The target is an immunity MXAN-0049 domain-containing protein from Cystobacter ferrugineus, possibly represented here by just one domain. The site spans a helix bearing acidic side chains, the neighbouring strands and adjoining loops. The binder is a 119-residue nanobody, numbered sequentially rather than by an antibody scheme. All structures and binding effects described here are computed, not measured.

Target sequence: MARYFELMDDRQSTSRWHLGVPVDEQGQEIDPWQFKHGRWIDLEGVPRFPLDVRGDPLDYCWAAFSIPVVHERVVQLFERMDVRDVQFIPVRIEGNEEPCFILNALRIIQCIDDARCRRVEYWKPEDDRPDKLGQYRVVSGLRIDLAKVGDARVFRPWGWRVALIVSEDLKQAMDAEGITGTRFVEV

Starting nanobody: EVQLVESGGGVVQPGGSLRLSCAASGSISSDYYMAWYRQAPGKQRELVALIKSDGAIESADSVKGRFTISRVNAKDTVYLQMNSLRPEDTALYYCYMRQIVRYSLLWYWGQGTLVTVSS

Predicted structure:
């Protein structure tokens, strides 16, 4: 039975770098939420990330707004495993010459198992957010219904797109490669 | 879309030589590289050698001095010359291409060509 993990960044290191809000080539902030919609993105230039806090580079990290930013080592791992449900967007990071990319997950799957989660709450009509009706306002102790995910390797749950989910084989490969900056929680 | 077609695999005795070829066709940008990877049974797919569009070459330590990647006049065809073959070189060899198109990384695999080194 395949297992799945929510992939988050490691917040325990005090010496790690911190990336800010990405900007375009004209210095204007790029919409940071577009990387959570499960859609291919056609940008008109290379995103640039300011270095809000200097420190040790990580192979996997969240920039501002939890945008996943990865080193070439992660891209090569995904390529070797032929993980297709992602778009890698080349970026520049202030003061860093290593090739880095935004990891844009392309699949959204309706897979949250409400009964097994510790707590779920939904957006309600009285919240005056009609764009969010039917979606989750809160999810803690996230659990997913494995029957709904098939053979997916990377995806975000429908209605709770802040979470990024990866398959066990991908997690194990990232661990074996020594990818820094990851934190995994089984879902 | 890009398609990769490999050829040249086969069975060879230790110490022998083979030349693999890979032709790429389709919509190819000027910002690309091509490579050979291999996968032995029960192992992860590993890089053997790559060549960038500017001609820069990198090879795995395990094949340096024995394997040479090269490109013909057309930028879309690469070769892997494999000399002094050893049983541990037995693997399925894959052509690979990566390119940047409209600020996105795209990559492509061939279906693979089998190389068997046995006495």
């Amino acid at each position: 039975m395949a297992r799945y993990f929510e992939l988050m960044d490691d917040r325990q290191s005090t010496s790690r770098w911190h990336l800010g809000v990405p900007v375009d080539e004209q210095g204007q902030e790029i919409d940071p939420w577009q990387f959570k919609h499960g859609r291919w993105i056609d940008l008109e230039g290379v995103p640039r990330f300011p270095l809000d806090v200097r420190g040790d580079p990580l192979d996997y990290c969240w920039a501002a707004f939890s945008i996943p930013v990865v080193h070439e080592r992660v891209v090569q791992l995904f390529e070797r495993m032929d993980v297709r449900d992602v778009q890698f967007i080349p970026v520049r990071i202030e003061g860093n010459e290593e090739p880095c990319f935004i990891l844009n997950a392309l699949r959204i799957i309706q897979c949250i198992d409400d009964a097994r989660c510790r707590r779920v709450e939904y957006w309600k009509p009285e919240d005056d957010r009609p764009d969010k009706l039917g979606q989750y306002r809160v999810v803690s102790g996230l659990r997913i219904d494995l029957a709904k995910v098939g053979d997916a390797r990377v995806f975000r749950p429908w209605g709770w797109r802040v979470a990024l989910i990866v398959s066990e084989d991908l997690k194990q490969a990232m661990d074996a490669e020594g990818i820094t900056g990851t934190r995994f929680v089984e879902v | 879309e890009v398609q990769l077609v490999e050829s040249g695999g086969g069975v060879v005795q230790p110490g022998g030589s083979l030349r693999l070829s890979c032709a790429a066709s389709g919509s190819i940008s000027s910002d690309y590289y091509m490579a050979w990877y291999r996968q032995a049974p029960g192992k992860q797919r590993e890089l053997v050698a790559l060549i960038k569009s500017d001609g820069a070459i990198e090879s795995a330590d395990s094949v340096k001095g024995r394997f040479t990647i090269s490109r013909v006049n057309a930028k879309d065809t690469v070769y892997l010359q494999m000399n002094s073959l050893r049983p541990e070189d037995t693997a399925l060899y894959y052509c690979y291409m990566r390119q940047i198109v409209r600020y996105s990384l795209l990559w492509y695999w061939g279906q693979g060509t089998l190389v068997t080194v046995s006495s």

The nanobody starts out engaging the target mainly through CDR3, helped by framework residues Tyr37 and Trp109. Each variant is built on and compared with the parent, the best design up to that point.

## Variant 1: R102Y and Y103W

The predicted consequence of R102Y with Y103W is a large loss in binding. In the parent's CDR3, Arg102 forms a salt bridge with target Asp42, and Tyr103 rests on the target loop at Glu44, Gly45 and Val46. The mutations remove a charge and enlarge a ring, but the variant has no reliable docked structure to show which matters.

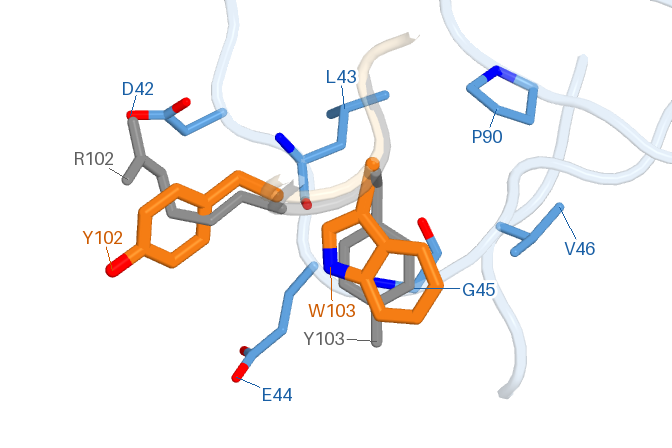
Y103W and R102Y near target Asp42 and Leu43 to Val46, with old side chains gray, new ones orange and target residues blue. The close-ups each come from a single predicted structure, whose polar contacts are dashed; the discussion ignores those that don't recur across predictions.

## Variant 2: Y33F and S104I

Predicted binding by the Y33F, S104I variant trails far behind the parent's. Tyr33, in CDR1, only grazes target Glu72, whereas Ser104, in CDR3, sits against target Trp40 and hydrogen-bonds to Gln87. Isoleucine is bulkier and cannot make that side-chain bond. This is a plausible cause, though the mutations come together and no trustworthy complex emerges.

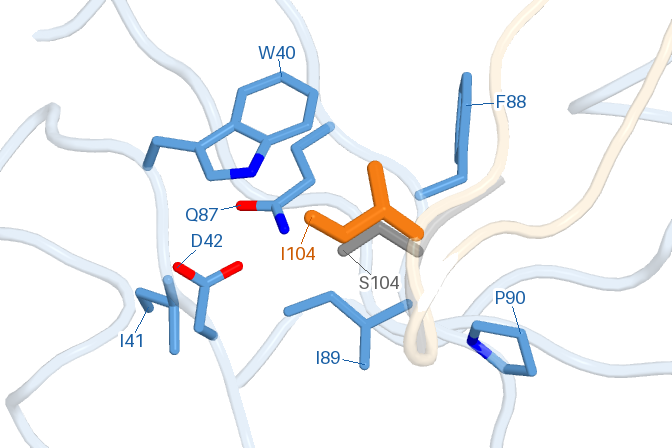
S104I beside target Trp40, Gln87 and Phe88.

## Variant 3: I100W

Versus the parent, the I100W variant is predicted to be a much weaker binder. Ile100, in CDR3, lightly brushes target Pro90, and with tryptophan the model finds no convincing placement. A light contact need not mean spare room: the large indole may crowd the target or disturb the loop.

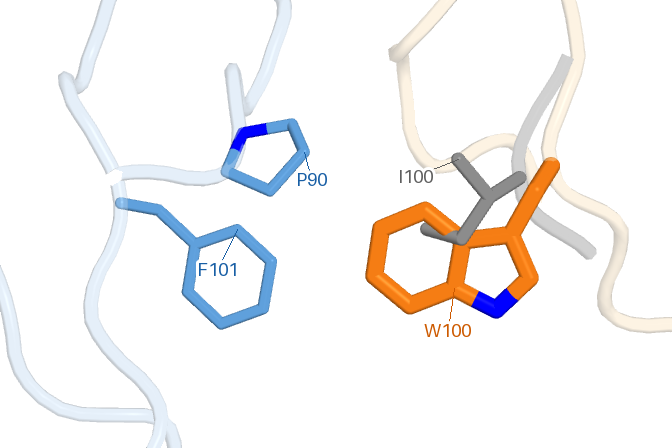
I100W near target Pro90 and Phe101.

## Variant 4: Y96W

Once Y96W is made, the nanobody is expected to grip the target more tightly. Tyr96, at the base of CDR3, both lies against target Glu79 and hydrogen-bonds to it. Tryptophan keeps only the packing, which suggests that an aromatic face against the glutamate matters more than the hydroxyl. This variant becomes the parent.

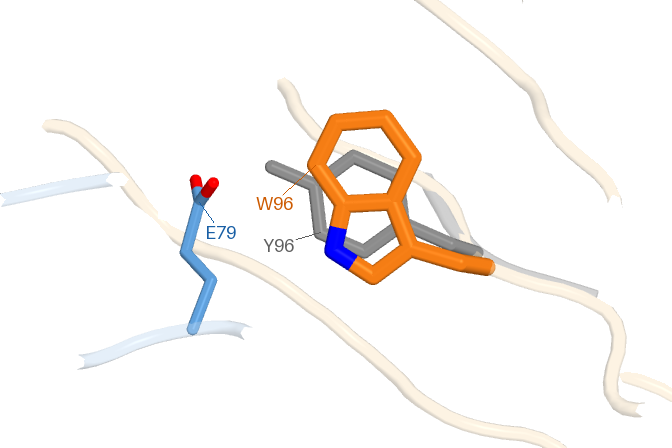
Y96W next to target Glu79.

## Variant 5: Y33K and R102K

With Y33K and R102K, the modelled complex is more stable. Tyr33 has no persistent target contact in this parent, while Lys33 forms a salt bridge with target Glu72. Arg102 by now only skims target Asp42, and Lys102 makes no lasting contact. The new charge pair on the acidic helix is the likelier explanation, although neither mutation is tested alone. Both are carried forward.

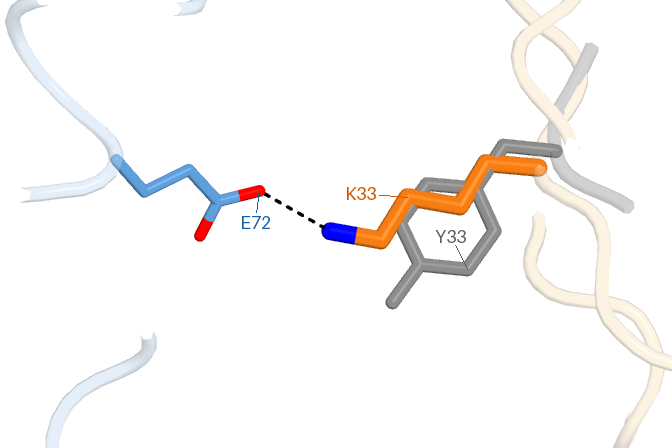
Y33K next to target Glu72.

## Variant 6: R98K and Y103H

For complex formation, R98K with Y103H means a large predicted loss. Arg98, in CDR3, forms salt bridges with target Glu72 and Glu79, but lysine holds only Glu79. His103 hydrogen-bonds to the backbone of target Glu44, yet gives up tyrosine's packing on Leu43 and Val46.

Elsewhere, the nanobody's Lys33, Tyr37 and Trp96 lose their contacts with target Glu72, Arg80 and Glu79, respectively. Its Trp107 newly touches target Phe78, apparently too little to compensate.

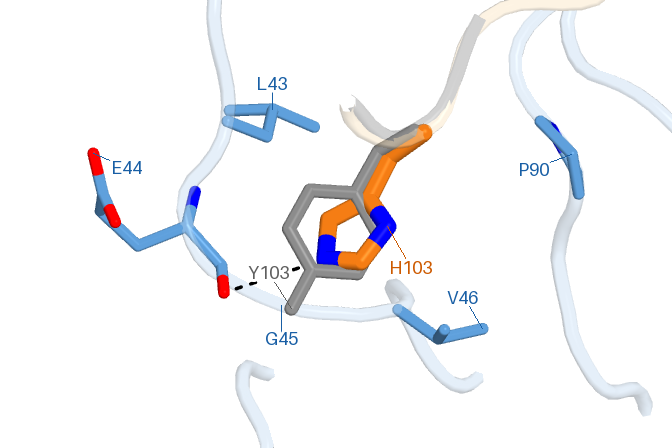
Y103H beside target Leu43, Glu44, Gly45 and Val46.

## Variant 7: Y103N and S104Y

Computed binding by the Y103N, S104Y variant falls short of the parent's. Asn103 hydrogen-bonds to the target backbone at Leu43 and Gly45, but packs only against Leu43, where tyrosine covers Leu43 through Val46. Tyr104 still meets target Trp40 but lacks serine's bond to Gln87. The new polar contacts seem not to repay these combined losses.

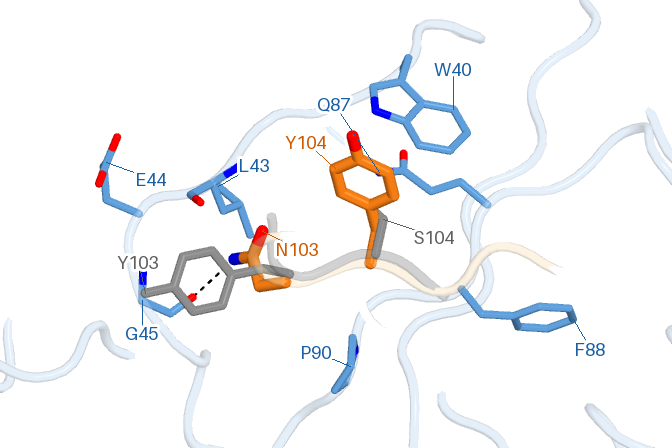
Y103N and S104Y among target Trp40, Leu43, Gly45 and Gln87.

## Variant 8: R98Y and S104T

Next to the parent, the R98Y, S104T variant is probably a far weaker binder, according to the model. Tyrosine cannot reproduce Arg98's salt bridges to target Glu72 and Glu79. Threonine retains a hydroxyl but adds a methyl group where Ser104 meets target Trp40 and Gln87. With no dependable structure, the two effects cannot be separated.

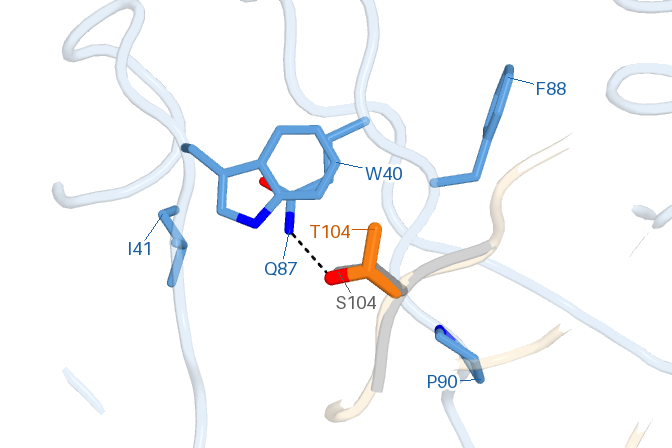
S104T near target Trp40, Gln87 and Phe88.

## Variant 9: R98K and Y103A

After R98K and Y103A, the nanobody is predicted to hold the target much more loosely. This time Lys98 keeps the salt bridges to target Glu72 and Glu79, though not arginine's packing on Glu72. Ala103 makes only glancing contacts in place of tyrosine's broad coverage of the target loop.

The nanobody's Trp107 also trades packing on target Val83 and Arg84 for Phe78, and Ser104 settles against target Gln87. Since the salt bridges at position 98 survive, the missing ring is a reasonable suspect, but lysine may contribute.

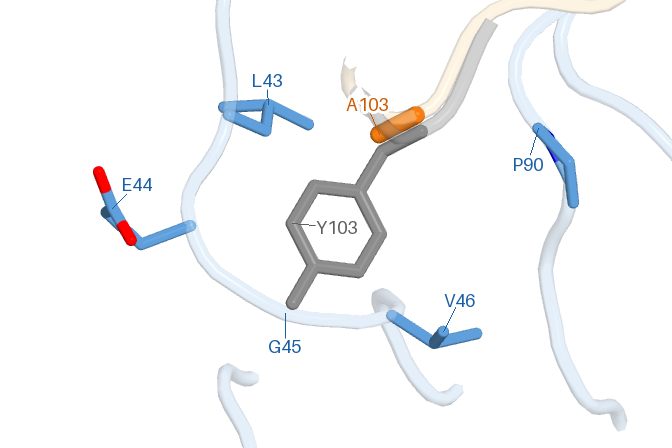
Y103A beside target Leu43, Glu44, Gly45 and Val46.

## Variant 10: S104F and W107V

If the nanobody acquires S104F and W107V, the complex is expected to be far less stable. In the parent's CDR3, Trp107 lies against target Glu79, Val83, Arg84 and Phe88, hydrogen-bonds to Asp82 and makes a backbone hydrogen bond with Arg84. Valine is too small to span that surface, and phenylalanine cannot replace Ser104's bond to target Gln87. Either could explain why no credible complex is found.

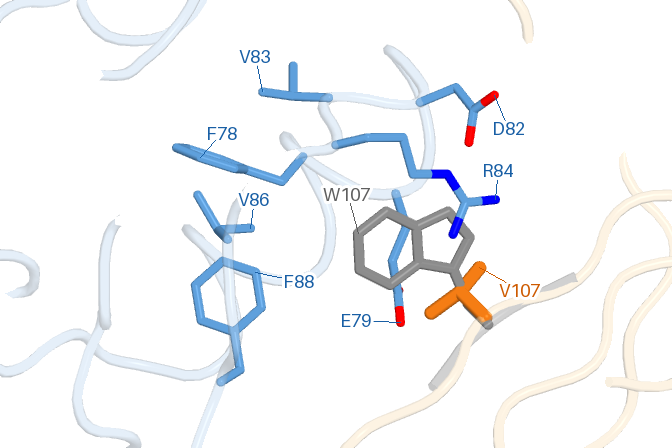
W107V, laid onto the parent's pose, among target Glu79, Asp82, Val83, Arg84 and Phe88.

## Variant 11: W96F and L105I

The computed effect of W96F with L105I is a gain in binding. Phe96 rests on target Glu79, as tryptophan does. Ile105, in CDR3, preserves leucine's backbone-to-backbone hydrogen bond with target Phe88 and its contact with Phe101, while exchanging packing on Val75 for packing on Phe88.

Isoleucine's branched shape favors an extended backbone and may suit this pairing with a target strand, but the credit cannot be assigned to one mutation. Both pass into the new parent.

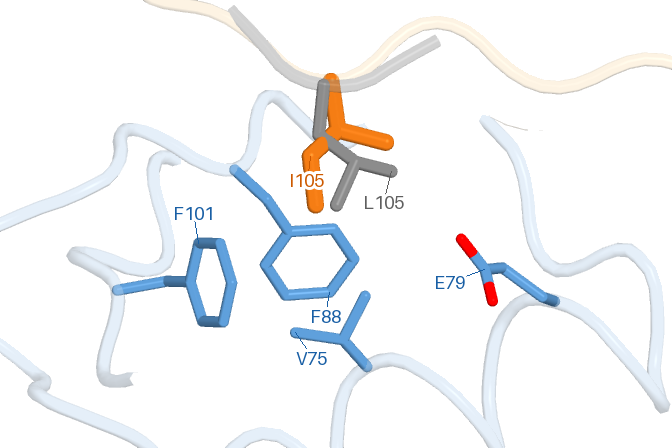
L105I among target Val75, Phe88 and Phe101.

## Variant 12: K33Y and Y103I

In the prediction, binding by the K33Y, Y103I variant lags behind the parent's. Restoring Tyr33 removes the salt bridge to target Glu72 and leaves a faint contact with Glu79. Ile103 packs only on target Gly45, rather than Leu43 through Val46. A greasy side chain may be a poor substitute for a flat ring, although the lost charge pair could also account for the decline.

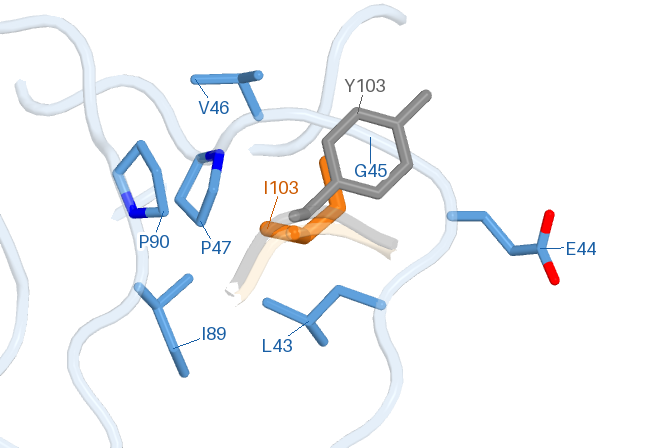
Y103I beside target Leu43, Glu44, Gly45 and Val46.

## Variant 13: F96L and S104N

Compared with the parent, the F96L, S104N variant is predicted to bind far more weakly. Leu96 scarcely reaches target Glu79, on which phenylalanine packs. Asn104 keeps serine's contact with target Trp40 and its hydrogen bond to Gln87, and also packs on Gln87, while the nanobody's Trp107 picks up target Phe78. Losing the ring at position 96 may be costly, but the contacts do not fully explain so large a drop.

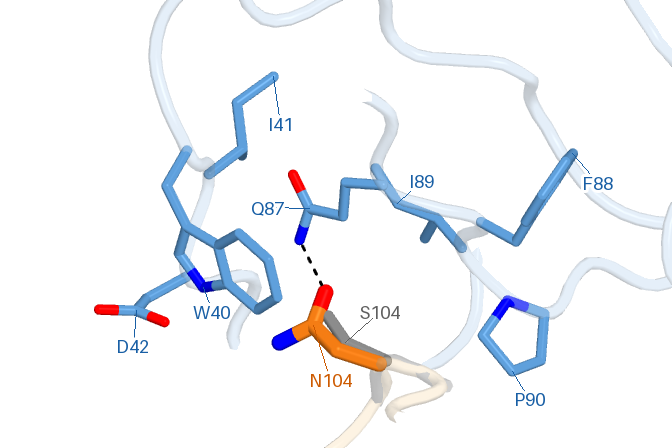
S104N near target Trp40, Gln87 and Phe88.

## Variant 14: S104L

Once S104L is made, the predicted grip on the target is much looser. Leucine replaces the small polar side chain that touches target Trp40 and bonds to Gln87, and no well-defined complex results. Because this mutation stands alone, it shows that a change here can suffice for a large computed loss, perhaps through added bulk, the missing hydroxyl or both.

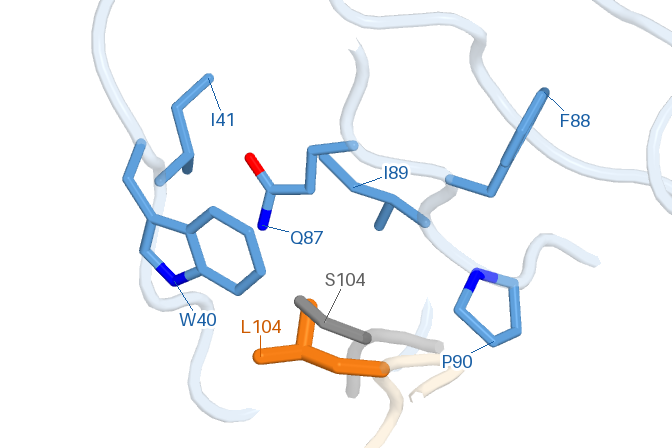
S104L near target Trp40, Gln87 and Phe88.

## Variant 15: Y103H and W107S

Given Y103H and W107S, the modelled complex is far less stable. Both mutations shrink an aromatic side chain: Tyr103 covers target Leu43 through Val46, and Trp107 reaches from target Glu79 to Phe88. The variant cannot be placed reliably, so lost packing is an inference, and neither position can be singled out.

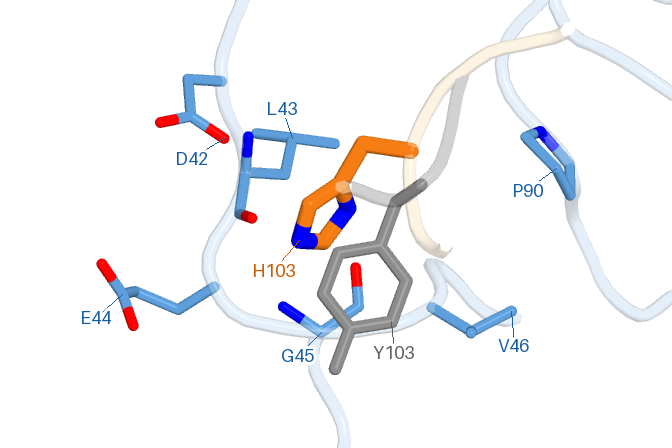
Y103H beside target Leu43, Glu44, Gly45 and Val46.

## Variant 16: R98L and I100V

R98L with I100V brings a large predicted loss in complex formation. Leucine has no charge to continue Arg98's salt bridges with target Glu72 and Glu79, and valine shortens Ile100, which in this parent packs on target Pro90. The charge removal is the more drastic chemical change, but no reliable structure confirms it as the cause.

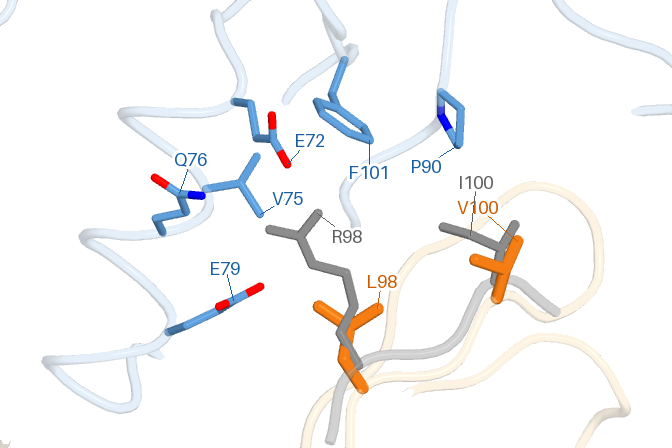
R98L and I100V near target Glu72, Glu79 and Pro90.

## The resulting design

The best design overall is variant 11, which differs from the start by Y33K, Y96F, R102K and L105I. It is predicted to bind far better than the starting nanobody, with a confidently modelled interface.

Final nanobody: EVQLVESGGGVVQPGGSLRLSCAASGSISSDYKMAWYRQAPGKQRELVALIKSDGAIESADSVKGRFTISRVNAKDTVYLQMNSLRPEDTALYYCFMRQIVKYSILWYWGQGTLVTVSS

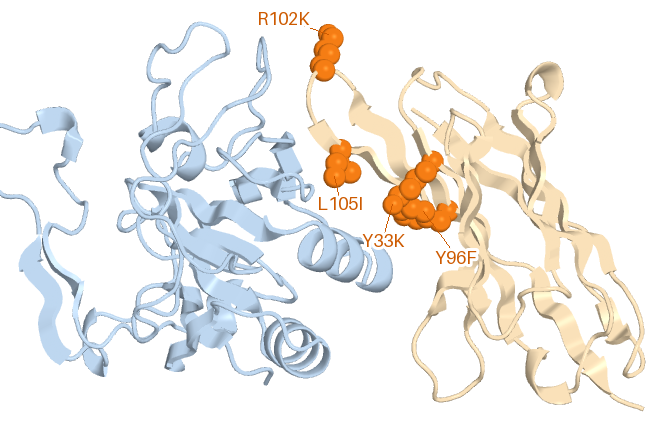
The whole final complex, with the target pale blue, the nanobody pale orange and side chains that differ from the start as orange spheres.

## What the target wants

At the acidic helix, the predictions favor positive charge: nanobody Arg98 spanning target Glu72 and Glu79, and Lys33 pairing with Glu72. They also favor an aromatic ring at nanobody position 96 against target Glu79, with no need for a hydroxyl. Framework Tyr37 and Trp109 add contacts with target Arg80 and Glu79, respectively, but are never varied.

Along the strands and loops, the favored CDR3 has Tyr103 covering target Leu43 through Val46, a small polar Ser104 between Trp40 and Gln87, and a hydrophobic Ile105 whose backbone pairs with Phe88. Nanobody Leu106 rests on target Trp40, and Trp107 fills the surface around Val83 and Phe88 while bonding to Asp82 and Arg84.

The clearest things to avoid are tryptophan at nanobody position 100 and leucine at 104, each a large predicted loss on its own. Every variant that replaces Arg98, Tyr103 or Trp107 also fares worse, though always with a second mutation present, so the predictions favor keeping them without establishing what each contributes alone.